Engineer: The target is a terminase, with this sequence: MEVIRGNKTLSGTWGELWINGEKIFEFSKIEMKVTANREDVQLGIDVDSKITGLKGEGSYTVKKVYTRAKEILENWKKGMDVRAEVIAKLADPDAVGGQIERWACDNVWHNEIPVVNWEKGGIIEEEVSIGFTPSDLQNLDAVA

The starting minibinder is: SRARRELIRAAKRYLKRVKKAKSAKEVIEIANKLRDAIRSKPLSGKMRKKLQRLRIRFVLKLMDNLGSPNYFRALRKYGKKYLRKAIKALRQ

The predicted pose of the binder on its target:
Amino acid sequence: MEVIRGNKTLSGTWGELWINGEKIFEFSKIEMKVTANREDVQLGIDVDSKITGLKGEGSYTVKKVYTRAKEILENWKKGMDVRAEVIAKLADPDAVGGQIERWACDNVWHNEIPVVNWEKGGIIEEEVSIGFTPSDLQNLDAVA
Amino acid sequence: SRARRELIRAAKRYLKRVKKAKSAKEVIEIANKLRDAIRSKPLSGKMRKKLQRLRIRFVLKLMDNLGSPNYFRALRKYGKKYLRKAIKALRQ
């Protein structure tokens, strides 16, 4: 077994976020997580566990370049829940064997969209809360 | 079925538009219209998965070609290929 050197660890600098077929160049962070809902199951003296559901949650953070909230809010006011397609890619050149990691998720919805959160003297970042059905999340490439 | 026939007609119109597209952004927008149309129609799970695989293959080609000297020409080529394959799949 070969010892992993520090330069073979992966850096988020090489991450990419693609929404609806377009790269988000102002991207700074993407988080997508799957949480298991569980119930305790008593088995004699032991307490075991059973999954009762899976929930997909996440967020992406961007440097503000345009009024992102306008279209989403207008759609919501009309009762329209327009869904997005998200692909996240990590392609660190130092990855073992030149491996890349990619995840795709269709039918991504927005839970929250920042409308106004401005502070003088800095670059504005917007964190956008999203949800998804874990069955729609798929791995396209893995790093082993 | 009626849904598949409607999608074939739409995809043929989009294919004509991709052939005449003048930018990579236009190709992306037209391809997204087909995806939106597919979402709005009652299709079997098997058909949805097949069409989704074709969509993903197209988006991966966008990723592979971003920044190349012939990005627009490549996108138009792969956009046409995606639409043609979608039409073929919908006919089966």

Analyst: Every structure and outcome here is a computed prediction, and none has been confirmed by experiment.

Engineer: The first step gives the binder asparagine in place of Lys25 and threonine in place of Ile56. What happens?

Analyst: The pair is predicted to be deleterious, so the starting design remains the incumbent. On helix 2, position 25 loses its salt bridge to the target's Glu22. On helix 3, the smaller, more polar threonine only grazes the target's Leu140, where isoleucine rests against it. Either loss could matter.

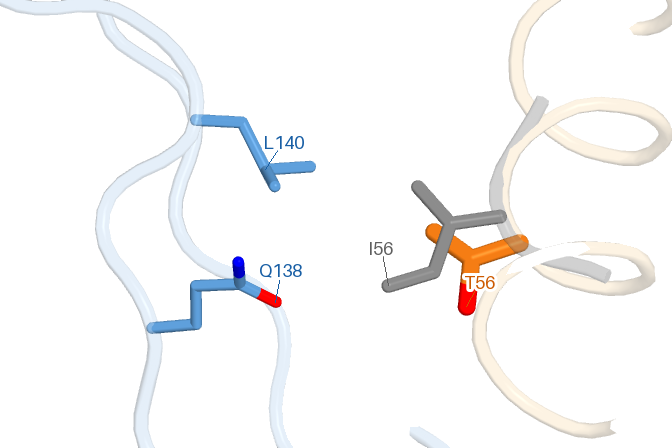
Threonine (orange) in place of Ile56 (gray), with the target's Gln138 and Leu140 in blue. Here and below, any dashes link polar atoms that lie close in one sampled model; the text goes by what most predictions agree on, which may be fewer bonds.

Engineer: What about leucine in place of Val59 and tryptophan in place of Leu60, both on helix 3?

Analyst: This is also predicted to be deleterious. Tryptophan adds contacts with the target's Ile87, Leu140 and Asp141, but position 59 leaves the target's Gly21, and helix 2 loses its hold on the target's Glu22. The extra bulk may shift the binder away from that loop.

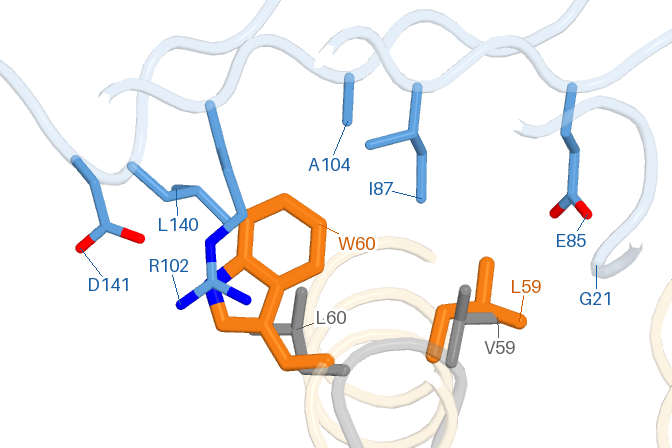
Tryptophan in place of Leu60 and leucine in place of Val59, with the target's Gly21, Ile87 and Arg102.

Engineer: And glutamate in place of Leu60, with valine in place of Met63?

Analyst: The step is predicted to be strongly deleterious. In the incumbent, Leu60 lies against the target's Arg102, and Met63 against the target's Trp18 and Ile87. The variant has no reliable placement, so lost hydrophobic coverage is only a plausible explanation.

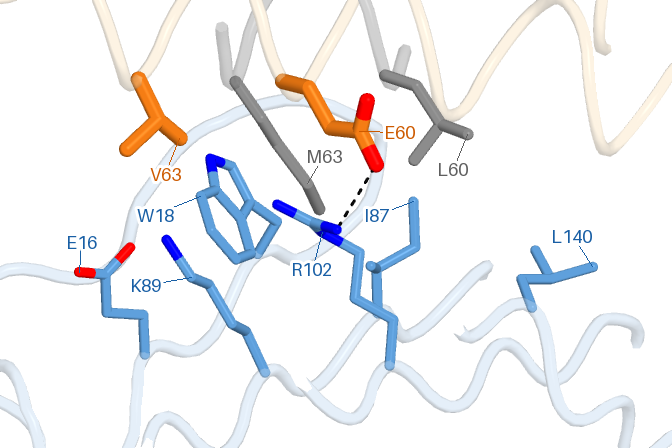
Valine in place of Met63 and glutamate in place of Leu60, with the target's Trp18, Ile87 and Arg102.

Engineer: Suppose we have tyrosine in place of Ile28, methionine in place of Val59 and aspartate in place of Leu60.

Analyst: Together they are predicted to be strongly deleterious. The original side chains meet the target's Gly21, Glu22, Ile87 and Arg102, while the new complex is too uncertain to read. An acid at position 60 is again a suspect, though nothing isolates it.

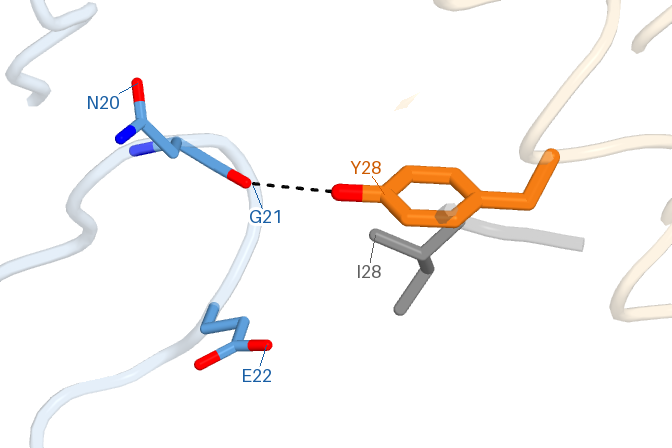
Tyrosine in place of Ile28, with the target's Asn20, Gly21 and Glu22.

Engineer: How does serine in place of Arg39 fare with methionine in place of Leu60?

Analyst: It is predicted to be neutral, and the incumbent stays. Serine gives up arginine's links from helix 2 to the target's Arg83 and Asp106. Methionine, flexible and still hydrophobic, keeps the target's Arg102 and reaches its Leu140, which may compensate.

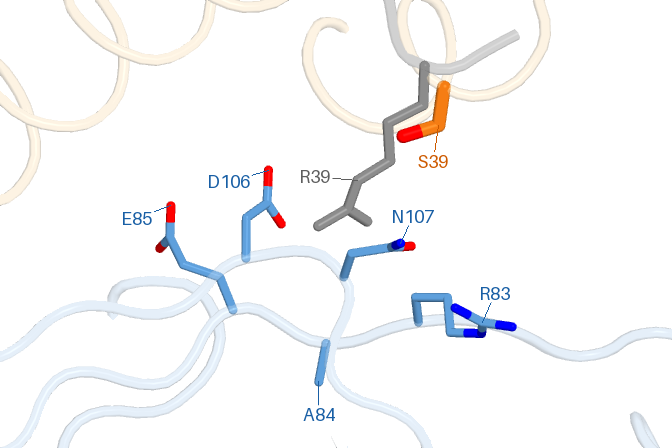
Serine in place of Arg39, with the target's Arg83 and Asp106.

Engineer: What if serine in place of Arg39 comes with glutamate in place of Leu66?

Analyst: That too is predicted to be neutral, and neither mutation is kept. Serine again finds no lasting partner. In a binder loop, Glu66 loses the target's Phe25 but stays against its Trp18 and forms a salt bridge with its Lys23, perhaps an even trade.

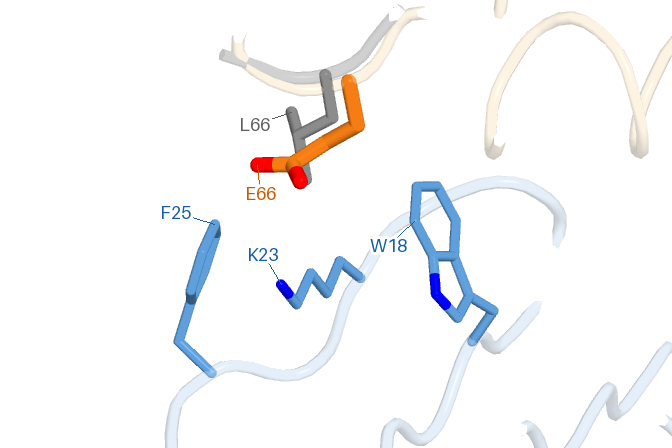
Glutamate in place of Leu66, with the target's Trp18, Lys23 and Phe25.

Engineer: Next come arginine in place of Asp36, methionine in place of Arg53 and lysine in place of Arg55.

Analyst: These are predicted to be beneficial, and all three enter the incumbent. Positions 36 and 53 start without steady contacts; now Met53 lies against the target's hydrophobic Leu140, and Arg36 brushes the target's Val82. Lys55 preserves the salt bridge to the target's Glu85. The binder's Arg35 also takes over Arg39's bonds to the target's Arg83 backbone and Asp106. The credit cannot be divided.

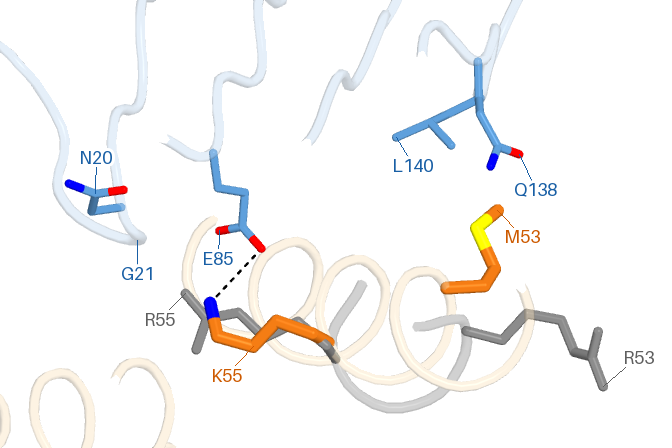
Lysine in place of Arg55 and methionine in place of Arg53, with the target's Glu85 and Leu140.

Engineer: What follows from threonine in place of Asn32 and tryptophan in place of Met63?

Analyst: They are predicted to be strongly deleterious. In the incumbent, Asn32 hydrogen-bonds to the backbone of the target's Asn20. Threonine may be too short for that, and tryptophan too bulky beside the target's Trp18 and Ile87, but no dependable arrangement emerges to show it.

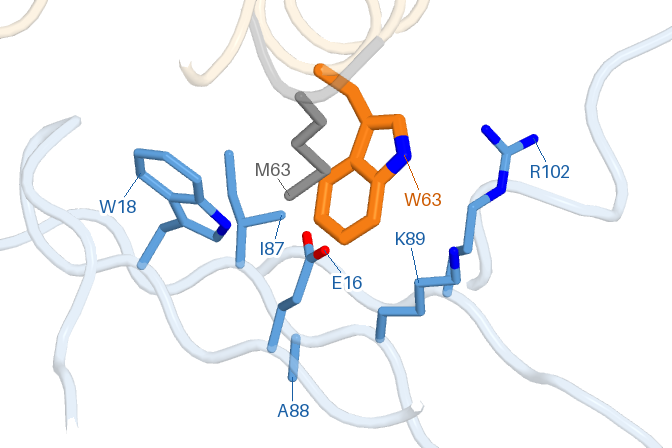
Tryptophan in place of Met63, with the target's Trp18 and Ile87.

Engineer: And leucine in place of Met53, with arginine in place of Leu62?

Analyst: This pair is predicted to be strongly deleterious as well. Met53 meets the target's Leu140, whereas Leu62 only skims the target's Trp18 and Gly21. The variant cannot be placed with confidence, and those modest contacts do not explain so large a drop.

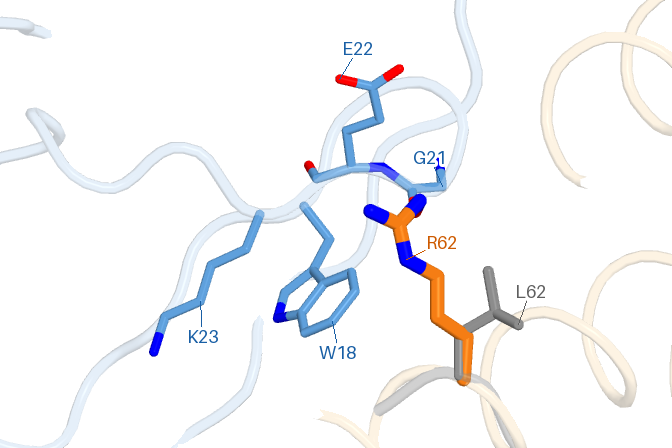
Arginine in place of Leu62, with the target's Trp18 and Gly21.

Engineer: How about serine in place of Arg39 with phenylalanine in place of Lys55?

Analyst: The step is predicted to be beneficial, and both mutations carry forward. Phe55 lies against the target's Glu85, replacing the salt bridge, while Ser39 hydrogen-bonds to the target's Asn107 and removes a positive charge near its Arg83. The binder's Gln52 also gains a hydrogen bond to the target's Asp136. Better packing and less repulsion could each contribute.

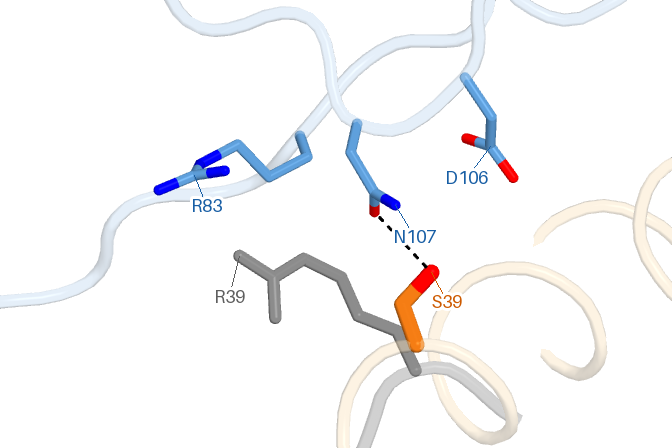
Serine in place of Arg39, with the target's Arg83, Asp106 and Asn107.

Engineer: What of tryptophan in place of Ile56 and valine in place of Leu62?

Analyst: They are predicted to be neutral, leaving the incumbent unchanged. Isoleucine touches the target's Ala104 and Leu140; tryptophan spreads further over the target's strands and hydrogen-bonds to its Glu85. Val62 meets the target's Trp18. However, the binder's Arg35 loses contact with the target's Ala84 and its bond to the Arg83 backbone there, possibly cancelling the gain.

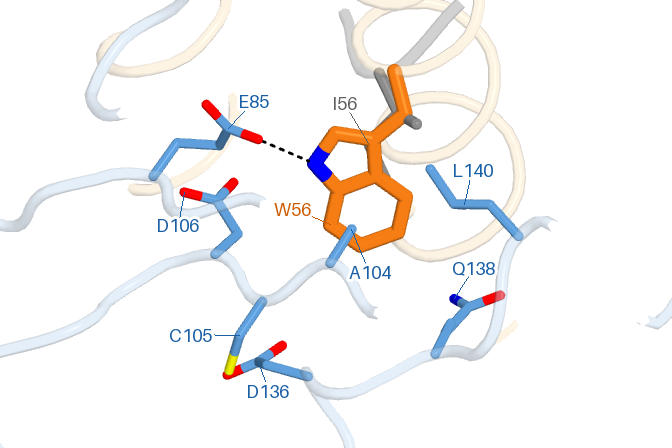
Tryptophan in place of Ile56, with the target's Glu85, Ala104 and Leu140.

Engineer: Now take glutamate in place of Asn32, lysine in place of Arg36 and glutamate in place of Val59.

Analyst: The combination is predicted to be strongly deleterious. The old residues touch the target's Asn20, Val82, Gly21 and Ile87, and no trustworthy complex appears with the new ones. Burying a charge at position 59 could be costly, though the other mutations may share the blame.

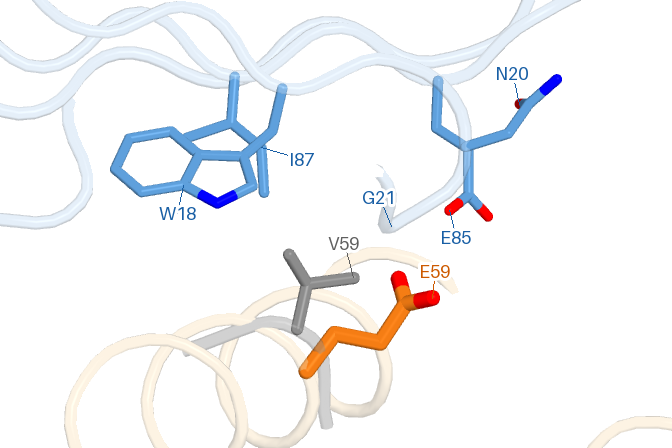
Glutamate in place of Val59, with the target's Gly21 and Ile87.

Engineer: What about arginine in place of Ser39 and threonine in place of Leu75?

Analyst: This is predicted to be beneficial and becomes the incumbent. Arg39 trades serine's hydrogen bond for contact along the target's Arg83 and Asn107, despite the like charge. Position 75, on helix 4, has no steady target contact either way. The binder's Lys25 and Ile28 gain contacts with the target's Glu22 and Gly21, but how the mutations cause that is unclear.

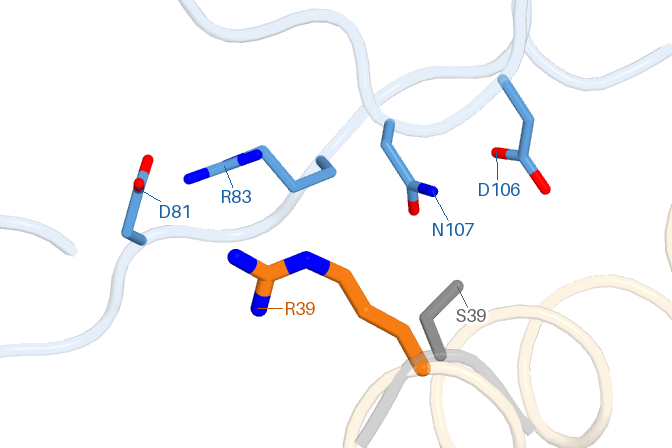
Arginine in place of Ser39, with the target's Arg83 and Asn107.

Engineer: And threonine in place of Val59, with leucine in place of Met63?

Analyst: They are predicted to be strongly deleterious. Position 59 keeps the target's Ile87 but exchanges its Gly21 for its Glu85; position 63 keeps the target's Trp18 but exchanges its Ile87 for its Lys89. A new hydroxyl and a shorter reach may both suit this hydrophobic patch poorly.

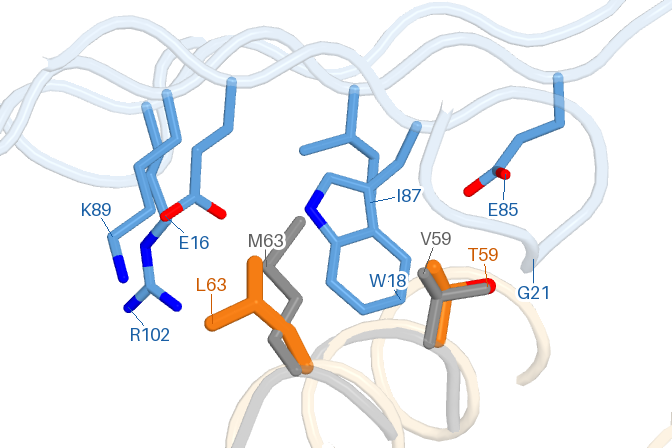
Threonine in place of Val59 and leucine in place of Met63, with the target's Trp18, Gly21 and Ile87.

Engineer: How does tryptophan in place of Ile56 do with tyrosine in place of Met63?

Analyst: That step is predicted to be strongly deleterious. With the binder's position unresolved, the old contacts with the target's Ala104, Leu140, Trp18 and Ile87 cannot be followed. Since Trp56 appears in a neutral step, suspicion falls on the rigid ring at position 63.

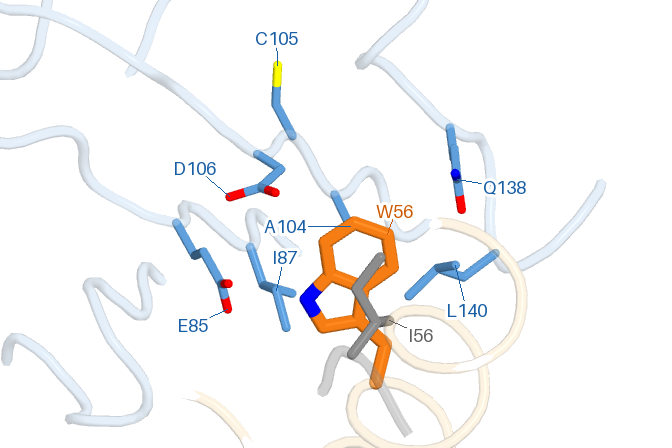
Tryptophan in place of Ile56, with the target's Ile87, Ala104 and Leu140.

Engineer: Suppose we have histidine in place of Lys25 and aspartate in place of Leu66.

Analyst: The pair is predicted to be neutral and is not kept. His25 holds the target's Glu22 by a hydrogen bond instead of a salt bridge. Asp66 pairs with the target's Lys23, which may offset losing its Phe25 and approaching its negatively charged Glu16.

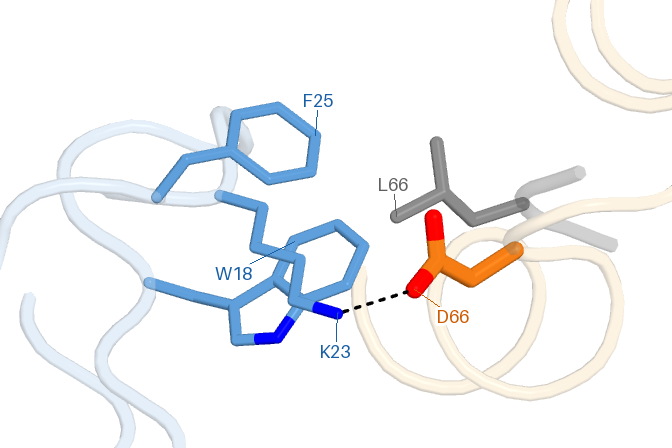
Aspartate in place of Leu66, with the target's Trp18, Lys23 and Phe25.

Engineer: What happens with leucine in place of Arg35 and threonine in place of Leu62?

Analyst: They are predicted to be strongly deleterious. Leucine cannot reproduce arginine's hydrogen bonds to the target's Asn20 and Arg83, or the salt bridge to the target's Asp106, although the binder's Arg39 partly fills in. Position 62 stays in marginal contact, so the lost polar network seems the likelier cause.

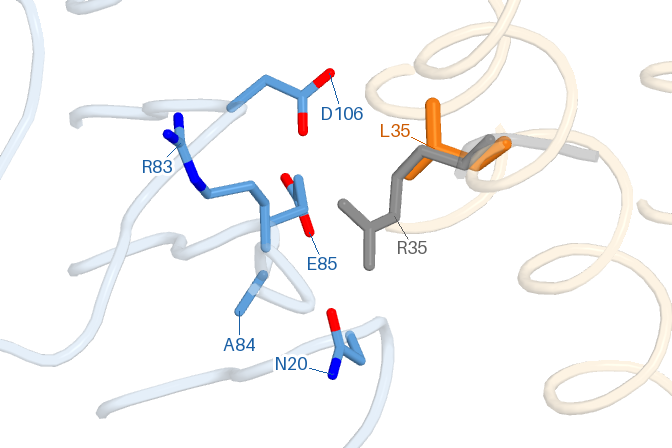
Leucine in place of Arg35, with the target's Asn20, Arg83 and Asp106.

Engineer: And serine in place of Asn32, with lysine in place of Arg35?

Analyst: This is likewise predicted to be strongly deleterious. Lysine forms salt bridges with the target's Glu85 and Asp106 but lacks the hydrogen bonds to the target's Asn20 and Arg83. Serine loses the bond to that same Asn20's backbone. Keeping the charge apparently cannot make up for those bonds.

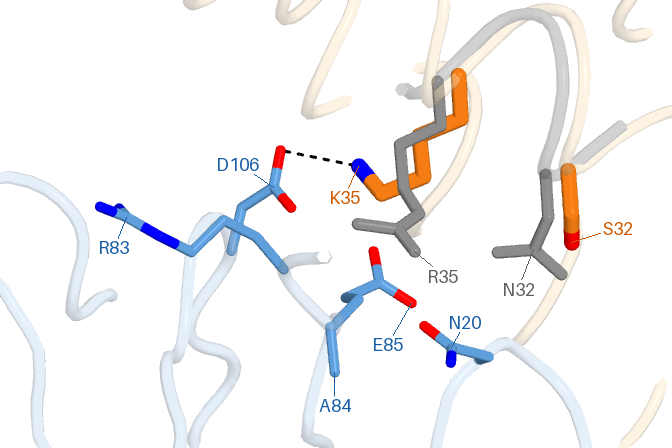
Lysine in place of Arg35 and serine in place of Asn32, with the target's Asn20, Glu85 and Asp106.

Engineer: Which design ranks best overall?

Analyst: The incumbent carrying Arg36, Met53, Phe55 and Thr75, with Arg39 restored. It is predicted to be far better than the start, with a confidently modelled interface: SRARRELIRAAKRYLKRVKKAKSAKEVIEIANKLRRAIRSKPLSGKMRKKLQMLFIRFVLKLMDNLGSPNYFRATRKYGKKYLRKAIKALRQ

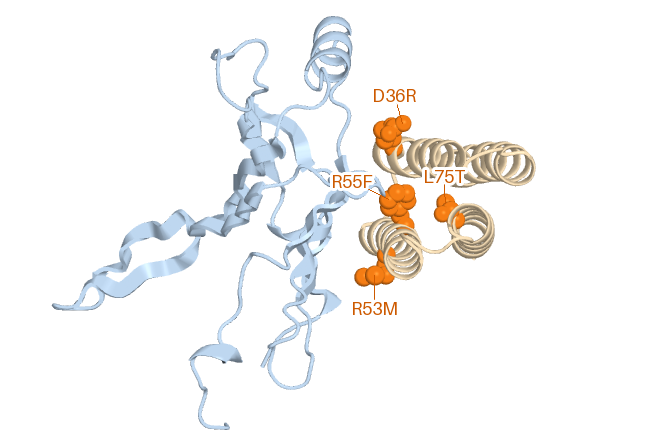
The whole final complex, with the target pale blue, the binder pale orange and side chains that differ from the start as orange spheres.

Engineer: So what does this target want from a binder?

Analyst: The mutations come in groups, so each position's preference is an inference. The predictions favor a hydrophobic face on helix 3: Val59 and Met63 over the target's Gly21, Trp18 and Ile87, Ile56 and Leu60 over its Ala104, Leu140 and Arg102, and Phe55 against its Glu85. On helix 2 they favor hydrogen bonding, with Asn32 reaching the target's Asn20 and Arg35 linking the target's Asn20, Arg83 and Asp106.

The binder's edges look more tolerant. Position 25 takes lysine or histidine opposite the target's Glu22, position 39 takes arginine or serine, and position 66 takes leucine or an acid beside the target's Lys23. The predictions disfavor variants with larger or polar residues at binder position 59, acids at 60, or replacements for Asn32, Arg35 or Met63, even conservative ones.